# Reshaping a nanobody against ribosomal protein uS8

The target was uS8, a protein of the small ribosomal subunit, and the binder was a nanobody of 124 residues. Every structure and binding effect described here came from computation, and none was measured.

Target sequence: MMTDPIADLFTRIRNGLMVRHPRVDVPGSKMKARIVEILKEEGYIKNFRIYEDDLQGIIRIYLKYAGDKPVIRGIKRVSKPGRRNYVKRDEIPKVLNGLGLAILSTSSGVMTDEKCREKGVGGEVLGLVW

Starting design: QVQLVESGGGLVQAGGSLRLSCAASRRTISRYNMAWFRQAPGKEREFVAKISWDGGTTTYGDSVKGRFTISRDNAEYLVYLQMDSLKPEDTAVYYCAAIFWLLESVREEYYNYWGQGTQVTVSS

Residues are numbered sequentially along each chain, without an antibody numbering scheme.

The starting design sat mainly on its CDR3 loop, against a target helix, a neighbouring strand and the loops around them. The binder's Phe100, Trp101, Leu102 and Leu103 formed a hydrophobic stretch that covered target residues including Lys30, Phe48, Ile50 and Gly57. Its Tyr110 lay against the target's Glu37 and Phe48, while Glu109 and Asn112 hydrogen-bonded to the strand at Arg49 and Ile50. From CDR1, Arg31 and Tyr32 both reached the target's Glu52.

Each trial changed the working design, meaning the best one so far, and was compared with it.

## 1. Leucine 103 to phenylalanine

The takeaway for leucine 103 to phenylalanine was that predicted binding improved. The binder's leucine had touched only the target's Phe48. The phenylalanine kept that contact and also reached Ile50 on the strand and Ala33, Arg34 and Glu37 on the helix, so the broader ring probably filled the space between helix and strand more completely.

Elsewhere, the binder's Glu109 gained a salt bridge to the target's Lys40, and Tyr110 lost contact with the target's Glu37. This variant became the working design.

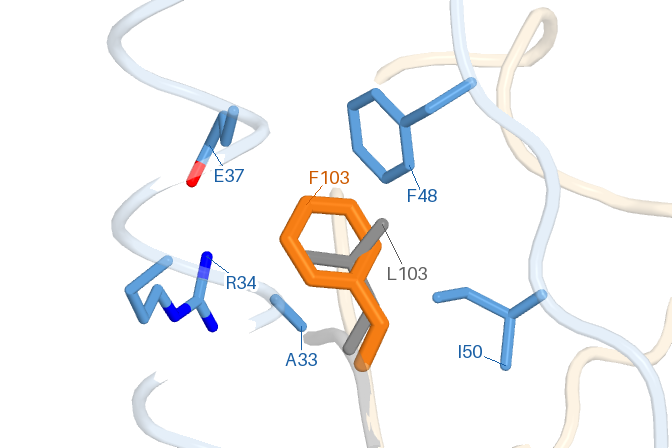
Leucine 103 to phenylalanine beside target Ala33, Arg34, Glu37, Phe48 and Ile50, with the old side chain gray, the new one orange and target residues blue. These views use one predicted model apiece and draw its polar contacts as dashes; the text goes by what most predictions agree on, which may be fewer bonds.

## 2. Tyrosine 32 to phenylalanine, glutamate 104 to aspartate

According to the model, tyrosine 32 to phenylalanine with glutamate 104 to aspartate likely enhanced binding. Without its hydroxyl, residue 32 lost a hydrogen bond to the target's Glu52 but still rested against it, and the binder's Tyr113 now both hydrogen-bonded to and packed against that glutamate. The binder's Phe100 lost touch with the target's Ile50.

Glu104 had made a backbone hydrogen bond with the target's Arg34, whereas Asp104 formed a salt bridge with it. The shorter side chain may have placed its charge better, though neither substitution was tested alone. Both were carried forward.

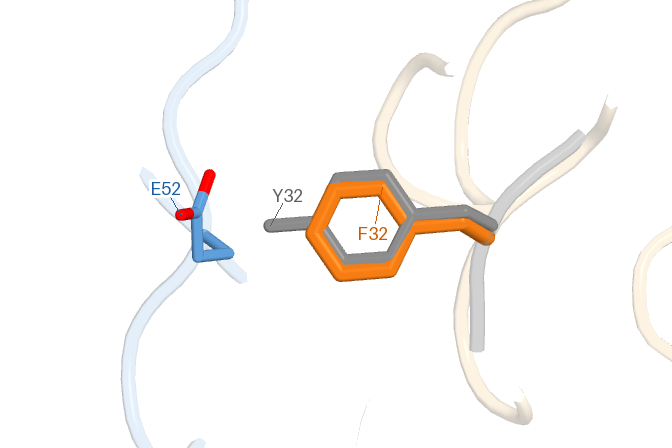
Tyrosine 32 to phenylalanine beside target Glu52.

## 3. Phenylalanine 100 to tyrosine, tyrosine 113 to threonine

Next came phenylalanine 100 to tyrosine with tyrosine 113 to threonine, a pair predicted to hurt binding. Tyr100 still lay against the target's Glu52 and Gly57 and added a hydrogen bond to the backbone of Leu55, but the binder's Arg31 lost its own bond to that backbone. Thr113 made no lasting contact, giving up the tyrosine's hold on Glu52.

One hydrogen bond had apparently just replaced another, and a new contact between the binder's Leu102 and the target's Lys30 did not offset the losses. The working design stayed as it was.

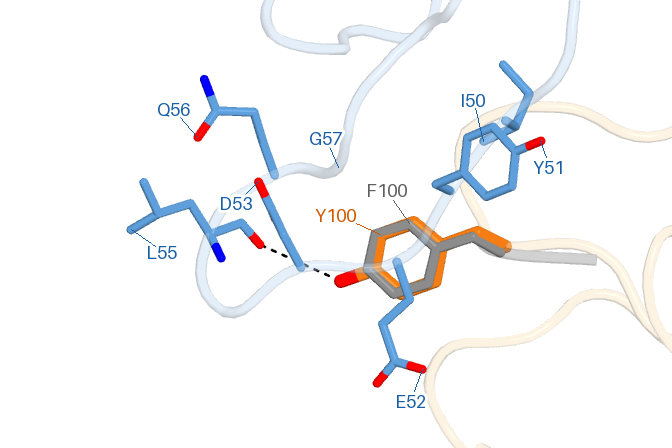
Phenylalanine 100 to tyrosine near target Ile50, Glu52, Leu55 and Gly57.

## 4. Aspartate 104 to glutamine, tyrosine 110 to leucine

Aspartate 104 to glutamine with tyrosine 110 to leucine was worth a look because it severely impaired predicted binding. The variant could not be placed reliably on the target, so only the old contacts offered clues. Neutral glutamine could not keep the salt bridge to the target's Arg34, and leucine lacked the ring that had lain against its Lys40 and Phe48. Either loss may have mattered, and neither substitution was kept.

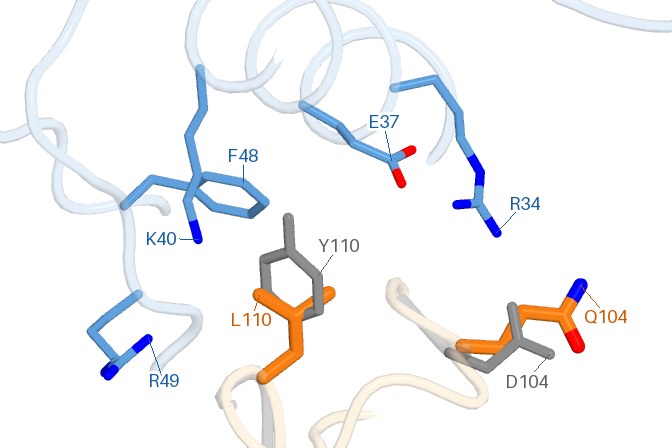
Tyrosine 110 to leucine and aspartate 104 to glutamine, laid onto the earlier design's pose near target Arg34, Lys40 and Phe48.

## 5. Leucine 102 to isoleucine, glutamate 109 to glycine, tyrosine 113 to isoleucine

The variant with leucine 102 to isoleucine, glutamate 109 to glycine and tyrosine 113 to isoleucine was dropped, with far weaker predicted binding and no dependable pose. Leu102 had touched the target's Gly28, Ile50 and Gly57, and isoleucine at least preserved its hydrophobic character. Glycine, however, removed the charge that paired with the target's Lys40 and may have loosened the backbone that bonded to Arg49. Ile113 could offer no hydroxyl to the target's Glu52.

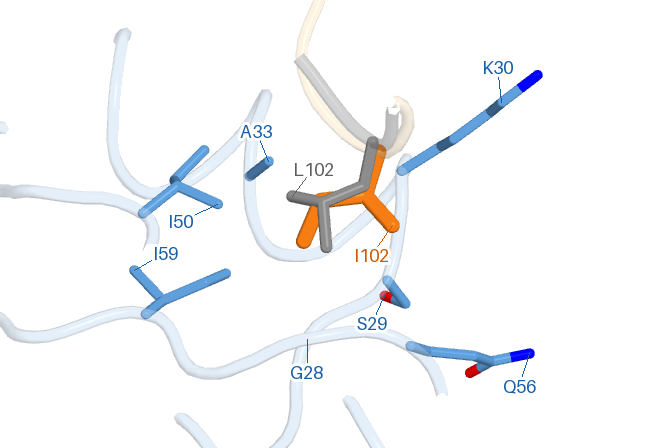
Leucine 102 to isoleucine near target Gly28, Ser29 and Ile50.

## 6. Aspartate 104 to proline, asparagine 112 to glutamine

For aspartate 104 to proline with asparagine 112 to glutamine, the takeaway was a steep fall in predicted binding, and the pair was discarded. The placement became uncertain. Proline removed the charge facing the target's Arg34 and would have constrained the loop's backbone. Glutamine kept the amide with which Asn112 had bonded to the target's Ile50 backbone, but its extra length may have spoiled the geometry.

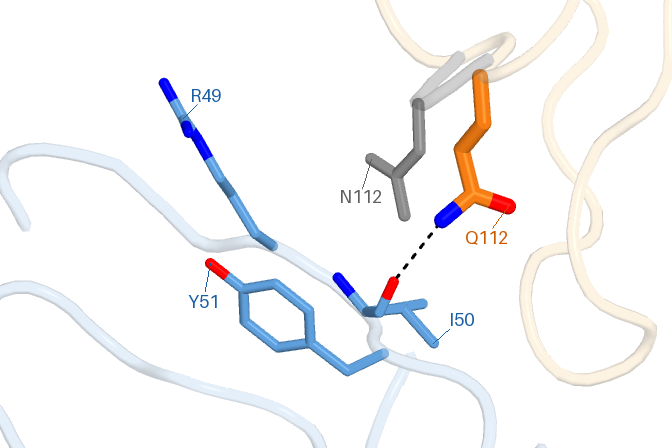
Asparagine 112 to glutamine beside target Arg49, Ile50 and Tyr51.

## 7. Arginine 31 to aspartate, tyrosine 110 to lysine

From what the model said, arginine 31 to aspartate with tyrosine 110 to lysine likely diminished binding greatly. No convincing complex emerged, and neither was retained. The binder's Arg31 had been hydrogen-bonding to the target backbone at Asp53 and Leu55, in an acidic loop that would tend to repel an aspartate. Lys110 put a positive charge where a ring had met the target's Lys40 and Phe48. Like charges may therefore have clashed at both sites.

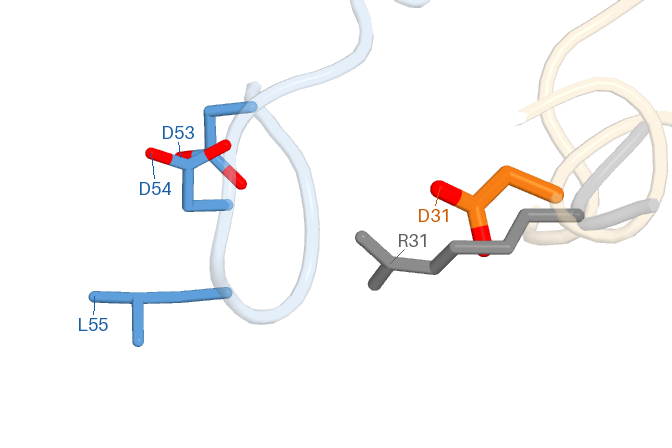
Arginine 31 to aspartate, laid onto the earlier design's pose near target Asp53, Asp54 and Leu55.

## 8. Phenylalanine 32 to tyrosine, phenylalanine 103 to tryptophan

This trial paired phenylalanine 32 to tyrosine with phenylalanine 103 to tryptophan, which hurt predicted binding badly. The variant had no trustworthy pose and was set aside. Tyr32 had already been accommodated beside the target's Glu52 in the starting design, so suspicion fell more on Trp103. Its double ring may have been too large for the space between the target's helix and strand, although the trial did not isolate it.

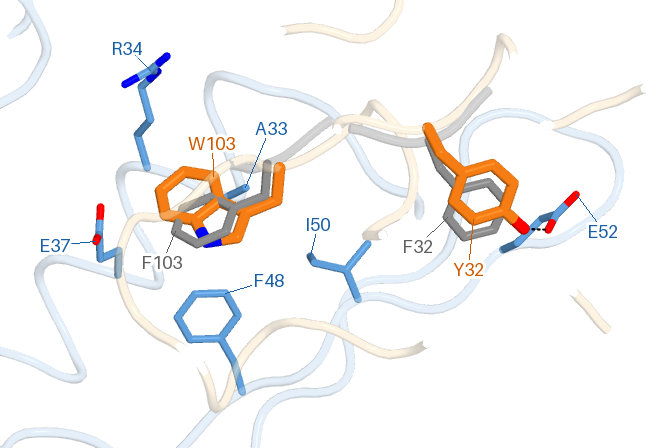
Phenylalanine 103 to tryptophan and phenylalanine 32 to tyrosine, with target Ala33, Arg34, Glu37, Phe48, Ile50 and Glu52.

## 9. Phenylalanine 103 to leucine, asparagine 112 to glutamine

Phenylalanine 103 to leucine with asparagine 112 to glutamine was instructive because modelled binding fell sharply. The pose was unresolved, and the working design stood. Returning to leucine presumably surrendered the ring's contacts with the target helix, yet the starting design had docked with leucine there. Gln112 had now appeared in both this variant and trial 6, hinting that the bond to the target's Ile50 backbone needed asparagine's shorter reach.

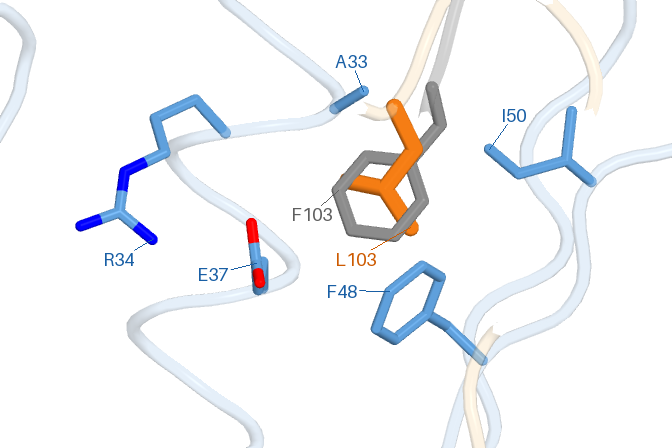
Phenylalanine 103 to leucine beside target Ala33, Arg34, Glu37, Phe48 and Ile50.

## 10. Phenylalanine 100 to histidine, tryptophan 101 to glutamine

The variant with phenylalanine 100 to histidine and tryptophan 101 to glutamine was rejected: it was expected to bind far worse, and its position on the target was unclear. Phe100 had covered the target's Glu52 and Gly57, while Trp101 had leaned on its Lys30. Charged side chains also have hydrocarbon stems that rings can pack against, and the smaller, more polar replacements probably covered these poorly.

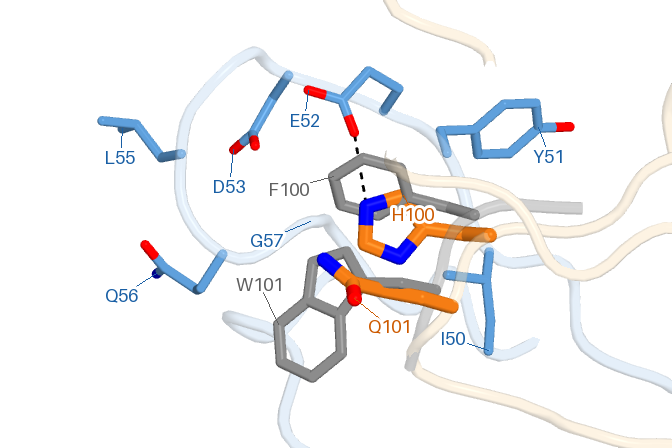
Phenylalanine 100 to histidine and tryptophan 101 to glutamine near target Glu52, Gln56 and Gly57.

## 11. Phenylalanines 100 and 103 to asparagine, tyrosine 110 to leucine

The takeaway for phenylalanine 100 to asparagine, phenylalanine 103 to asparagine and tyrosine 110 to leucine was a large deterioration in predicted binding. The variant found no reliable fit and was not kept. It lacked the rings that had met the target at Glu52 and Gly57, between helix and strand, and at Lys40 and Phe48. Small polar asparagine seemed especially ill suited to the nonpolar surface of the target's Phe48 and Ile50.

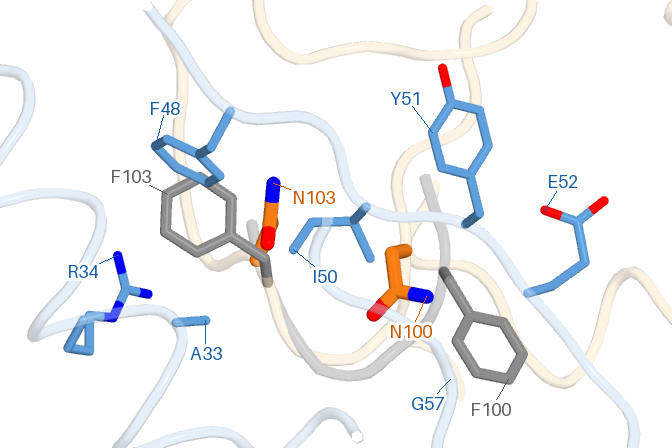
Phenylalanines 100 and 103 to asparagine, laid onto the earlier design's pose near target Phe48, Ile50, Glu52 and Gly57.

## 12. Phenylalanine 32 to tyrosine, leucine 102 to phenylalanine, phenylalanine 103 to leucine

By the model's account, combining phenylalanine 32 to tyrosine, leucine 102 to phenylalanine and phenylalanine 103 to leucine likely weakened binding a great deal. No credible pose remained, and all were discarded. Tyr32 and Leu103 restored starting residues, while the ring moved one position along the loop. There it may have crowded the target's Gly28, Ile50 and Gly57 while leaving the space beside the helix underfilled.

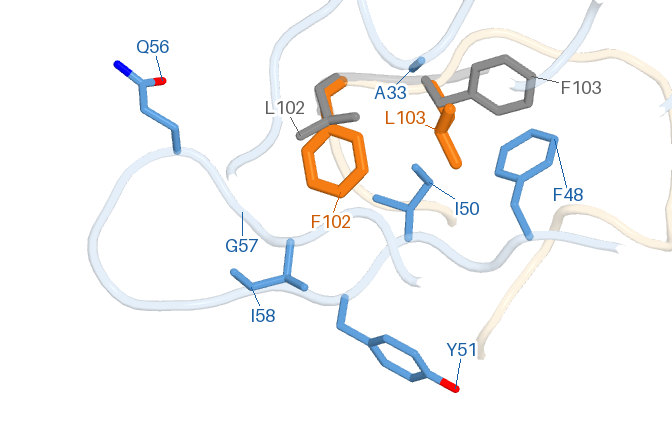
Leucine 102 to phenylalanine and phenylalanine 103 to leucine, laid onto the earlier design's pose near target Ala33, Phe48, Ile50 and Gly57.

## 13. Tryptophan 101 to aspartate, aspartate 104 to tyrosine

Then came tryptophan 101 to aspartate with aspartate 104 to tyrosine, predicted to hurt binding severely. The docking was too uncertain to interpret, and the pair was left behind. An aspartate near the target's Lys30 might have looked attractive, but it sacrificed tryptophan's broad packing surface. Tyr104 meanwhile could not form the salt bridge to the target's Arg34. Ring and charge apparently could not trade places.

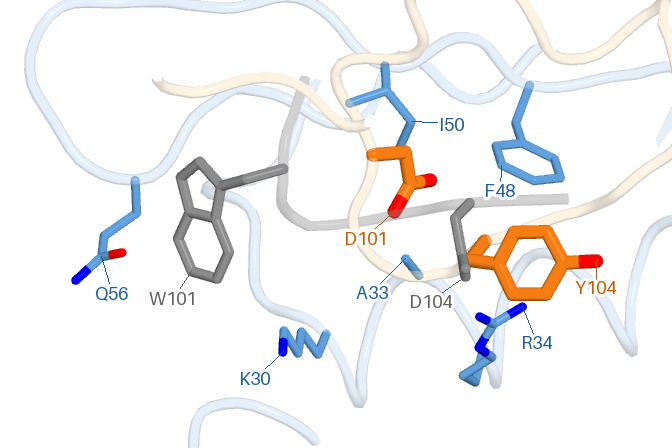
Tryptophan 101 to aspartate and aspartate 104 to tyrosine, laid onto the earlier design's pose near target Lys30 and Arg34.

## 14. Phenylalanine 32 to tyrosine, isoleucine 99 to serine, phenylalanine 100 to glutamate

Phenylalanine 32 to tyrosine, isoleucine 99 to serine and phenylalanine 100 to glutamate deserved attention because together they greatly impaired computed binding. The variant had no settled pose and went no further. The binder's Ile99 had been resting on the target's Ile50, a hydrophobic contact that serine could hardly replace. Glu100 brought a negative charge toward the target's Glu52, probably a harsher change than restoring the hydroxyl at position 32.

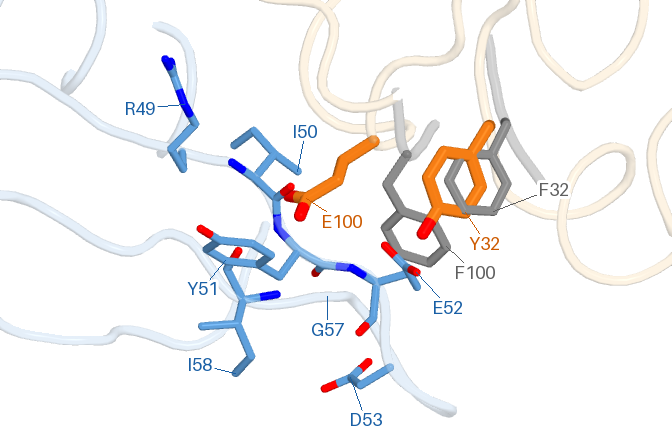
Phenylalanine 100 to glutamate and phenylalanine 32 to tyrosine, laid onto the earlier design's pose near target Ile50, Glu52 and Gly57.

## 15. Leucine 102 to aspartate, phenylalanine 103 to tyrosine, asparagine 112 to aspartate

The variant carrying leucine 102 to aspartate, phenylalanine 103 to tyrosine and asparagine 112 to aspartate was dropped for much poorer predicted binding, with its placement in doubt. Asp102 would have set a charge against the target's nonpolar Ile50, and Tyr103 added a hydroxyl to a closely surrounded ring. Asp112 lacked the amide that could donate a hydrogen bond to the target backbone. Any of these could have contributed.

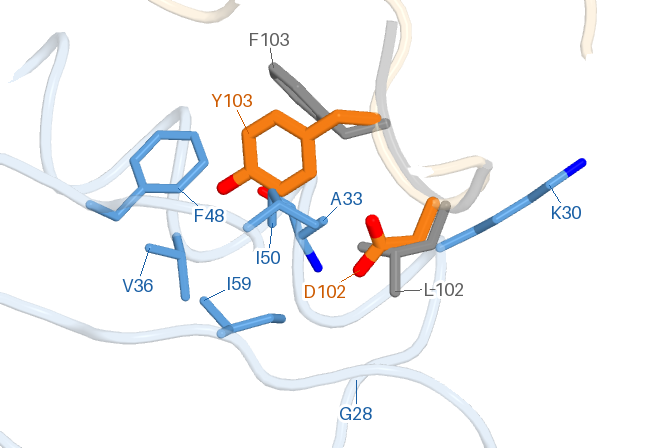
Leucine 102 to aspartate and phenylalanine 103 to tyrosine, laid onto the earlier design's pose near target Gly28, Ala33, Phe48 and Ile50.

## 16. Phenylalanine 103 to valine

The takeaway for phenylalanine 103 to valine was that predicted binding deteriorated drastically. This substitution alone left the model unable to place the binder reliably, and it was not adopted. Valine was hydrophobic but presumably too short to span from the target's Phe48 and Ile50 to its helix. Together with trial 1, this suggested that the site needed reach as well as nonpolar character.

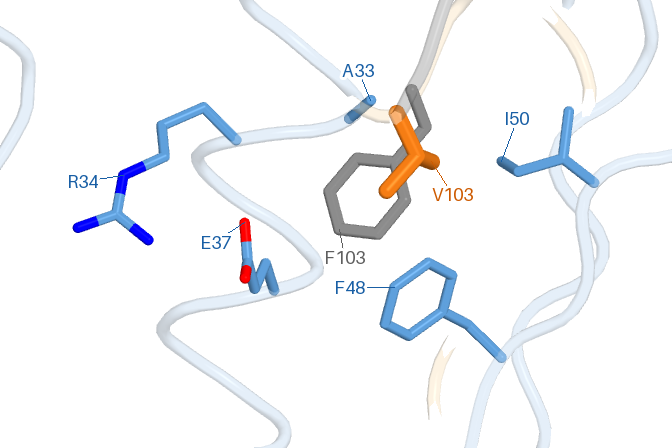
Phenylalanine 103 to valine beside target Ala33, Arg34, Glu37, Phe48 and Ile50.

## 17. Tryptophan 53 to aspartate, threonine 57 to serine, leucine 102 to valine

From what the model said, tryptophan 53 to aspartate, threonine 57 to serine and leucine 102 to valine together likely enhanced binding. The binder's positions 53 and 57, in CDR2, made no lasting target contact before or after, so contacts could not explain any part they played.

Val102 kept leucine's contact with the target's Ile50, let go of Gly28 and Gly57, and picked up Ser29. The binder's Phe100 and Trp101 both newly reached the target's Gln56. The smaller residue may have let these rings settle closer, but valine was never tested alone. All three substitutions entered the working design.

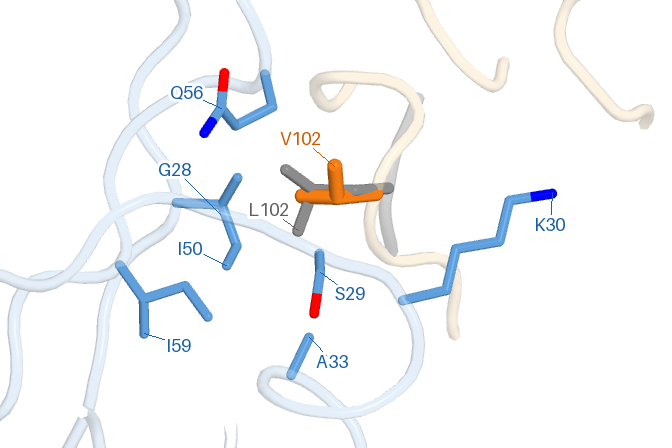
Leucine 102 to valine near target Gly28, Ser29, Ile50 and Gln56.

## 18. Phenylalanine 100 to glycine

Phenylalanine 100 to glycine was predicted to hurt binding heavily, leaving no believable pose. It removed the whole side chain that had lain across the target's Glu52, Gln56 and Gly57, and may also have made the loop more flexible. As a lone substitution, it showed that the predicted complex depended on this position. The working design kept its phenylalanine.

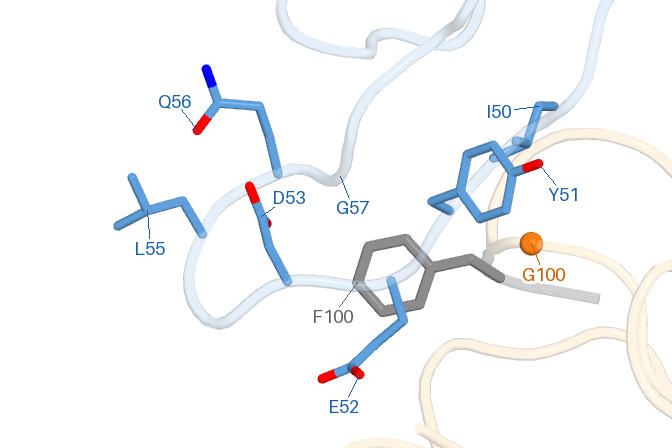
Phenylalanine 100 to glycine near target Glu52, Gln56 and Gly57.

## The resulting design

The best design was the one from trial 17, with a confidently modelled interface and far better predicted binding than the start. It carried Phe32, Asp53, Ser57, Val102, Phe103 and Asp104 as its new residues.

Final sequence: QVQLVESGGGLVQAGGSLRLSCAASRRTISRFNMAWFRQAPGKEREFVAKISDDGGSTTYGDSVKGRFTISRDNAEYLVYLQMDSLKPEDTAVYYCAAIFWVFDSVREEYYNYWGQGTQVTVSS

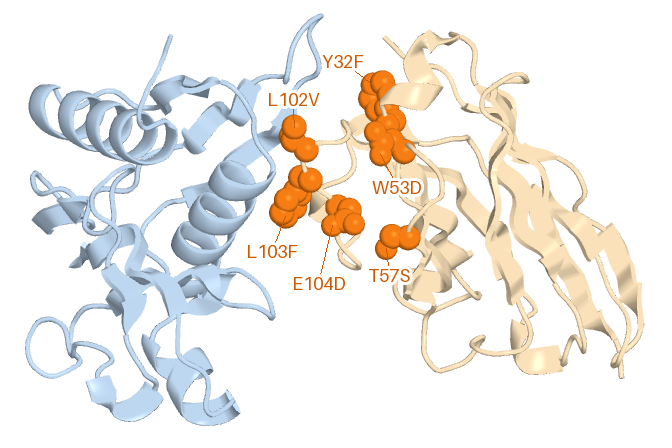
The whole final complex, with the target pale blue, the binder pale orange and the side chains that differ from the start as orange spheres.

## What this target wants from a binder

The predictions favored a hydrophobic CDR3 stretch anchored by phenylalanines. Phe103 fitted between the target's helix and its Phe48 and Ile50, and Phe100 covered the loop at Glu52, Gln56 and Gly57. These positions had the firmest evidence, since each was changed alone. Around them, the best design placed Ile99 and a modest aliphatic residue at 102 against the target's Ile50, and Trp101 against its Lys30 and Gln56.

At the rim, the predictions favored matched charges and hydrogen bonds, though this evidence came from combined substitutions. The binder's Asp104 paired with the target's Arg34, and Glu109 with Lys40. Tyr110 met the target's Lys40 and Phe48, Asn112 bonded to its strand, Tyr113 and Phe32 met its Glu52, and Arg31 held the backbone of its acidic loop.

The predictions argued most directly against shrinking position 100 or 103. More tentatively, they disfavored polar residues in the hydrophobic stretch, extra bulk at 102 or 103, a longer side chain at 112, loss of the acids at 104 and 109, and charges that matched those of the facing target residues.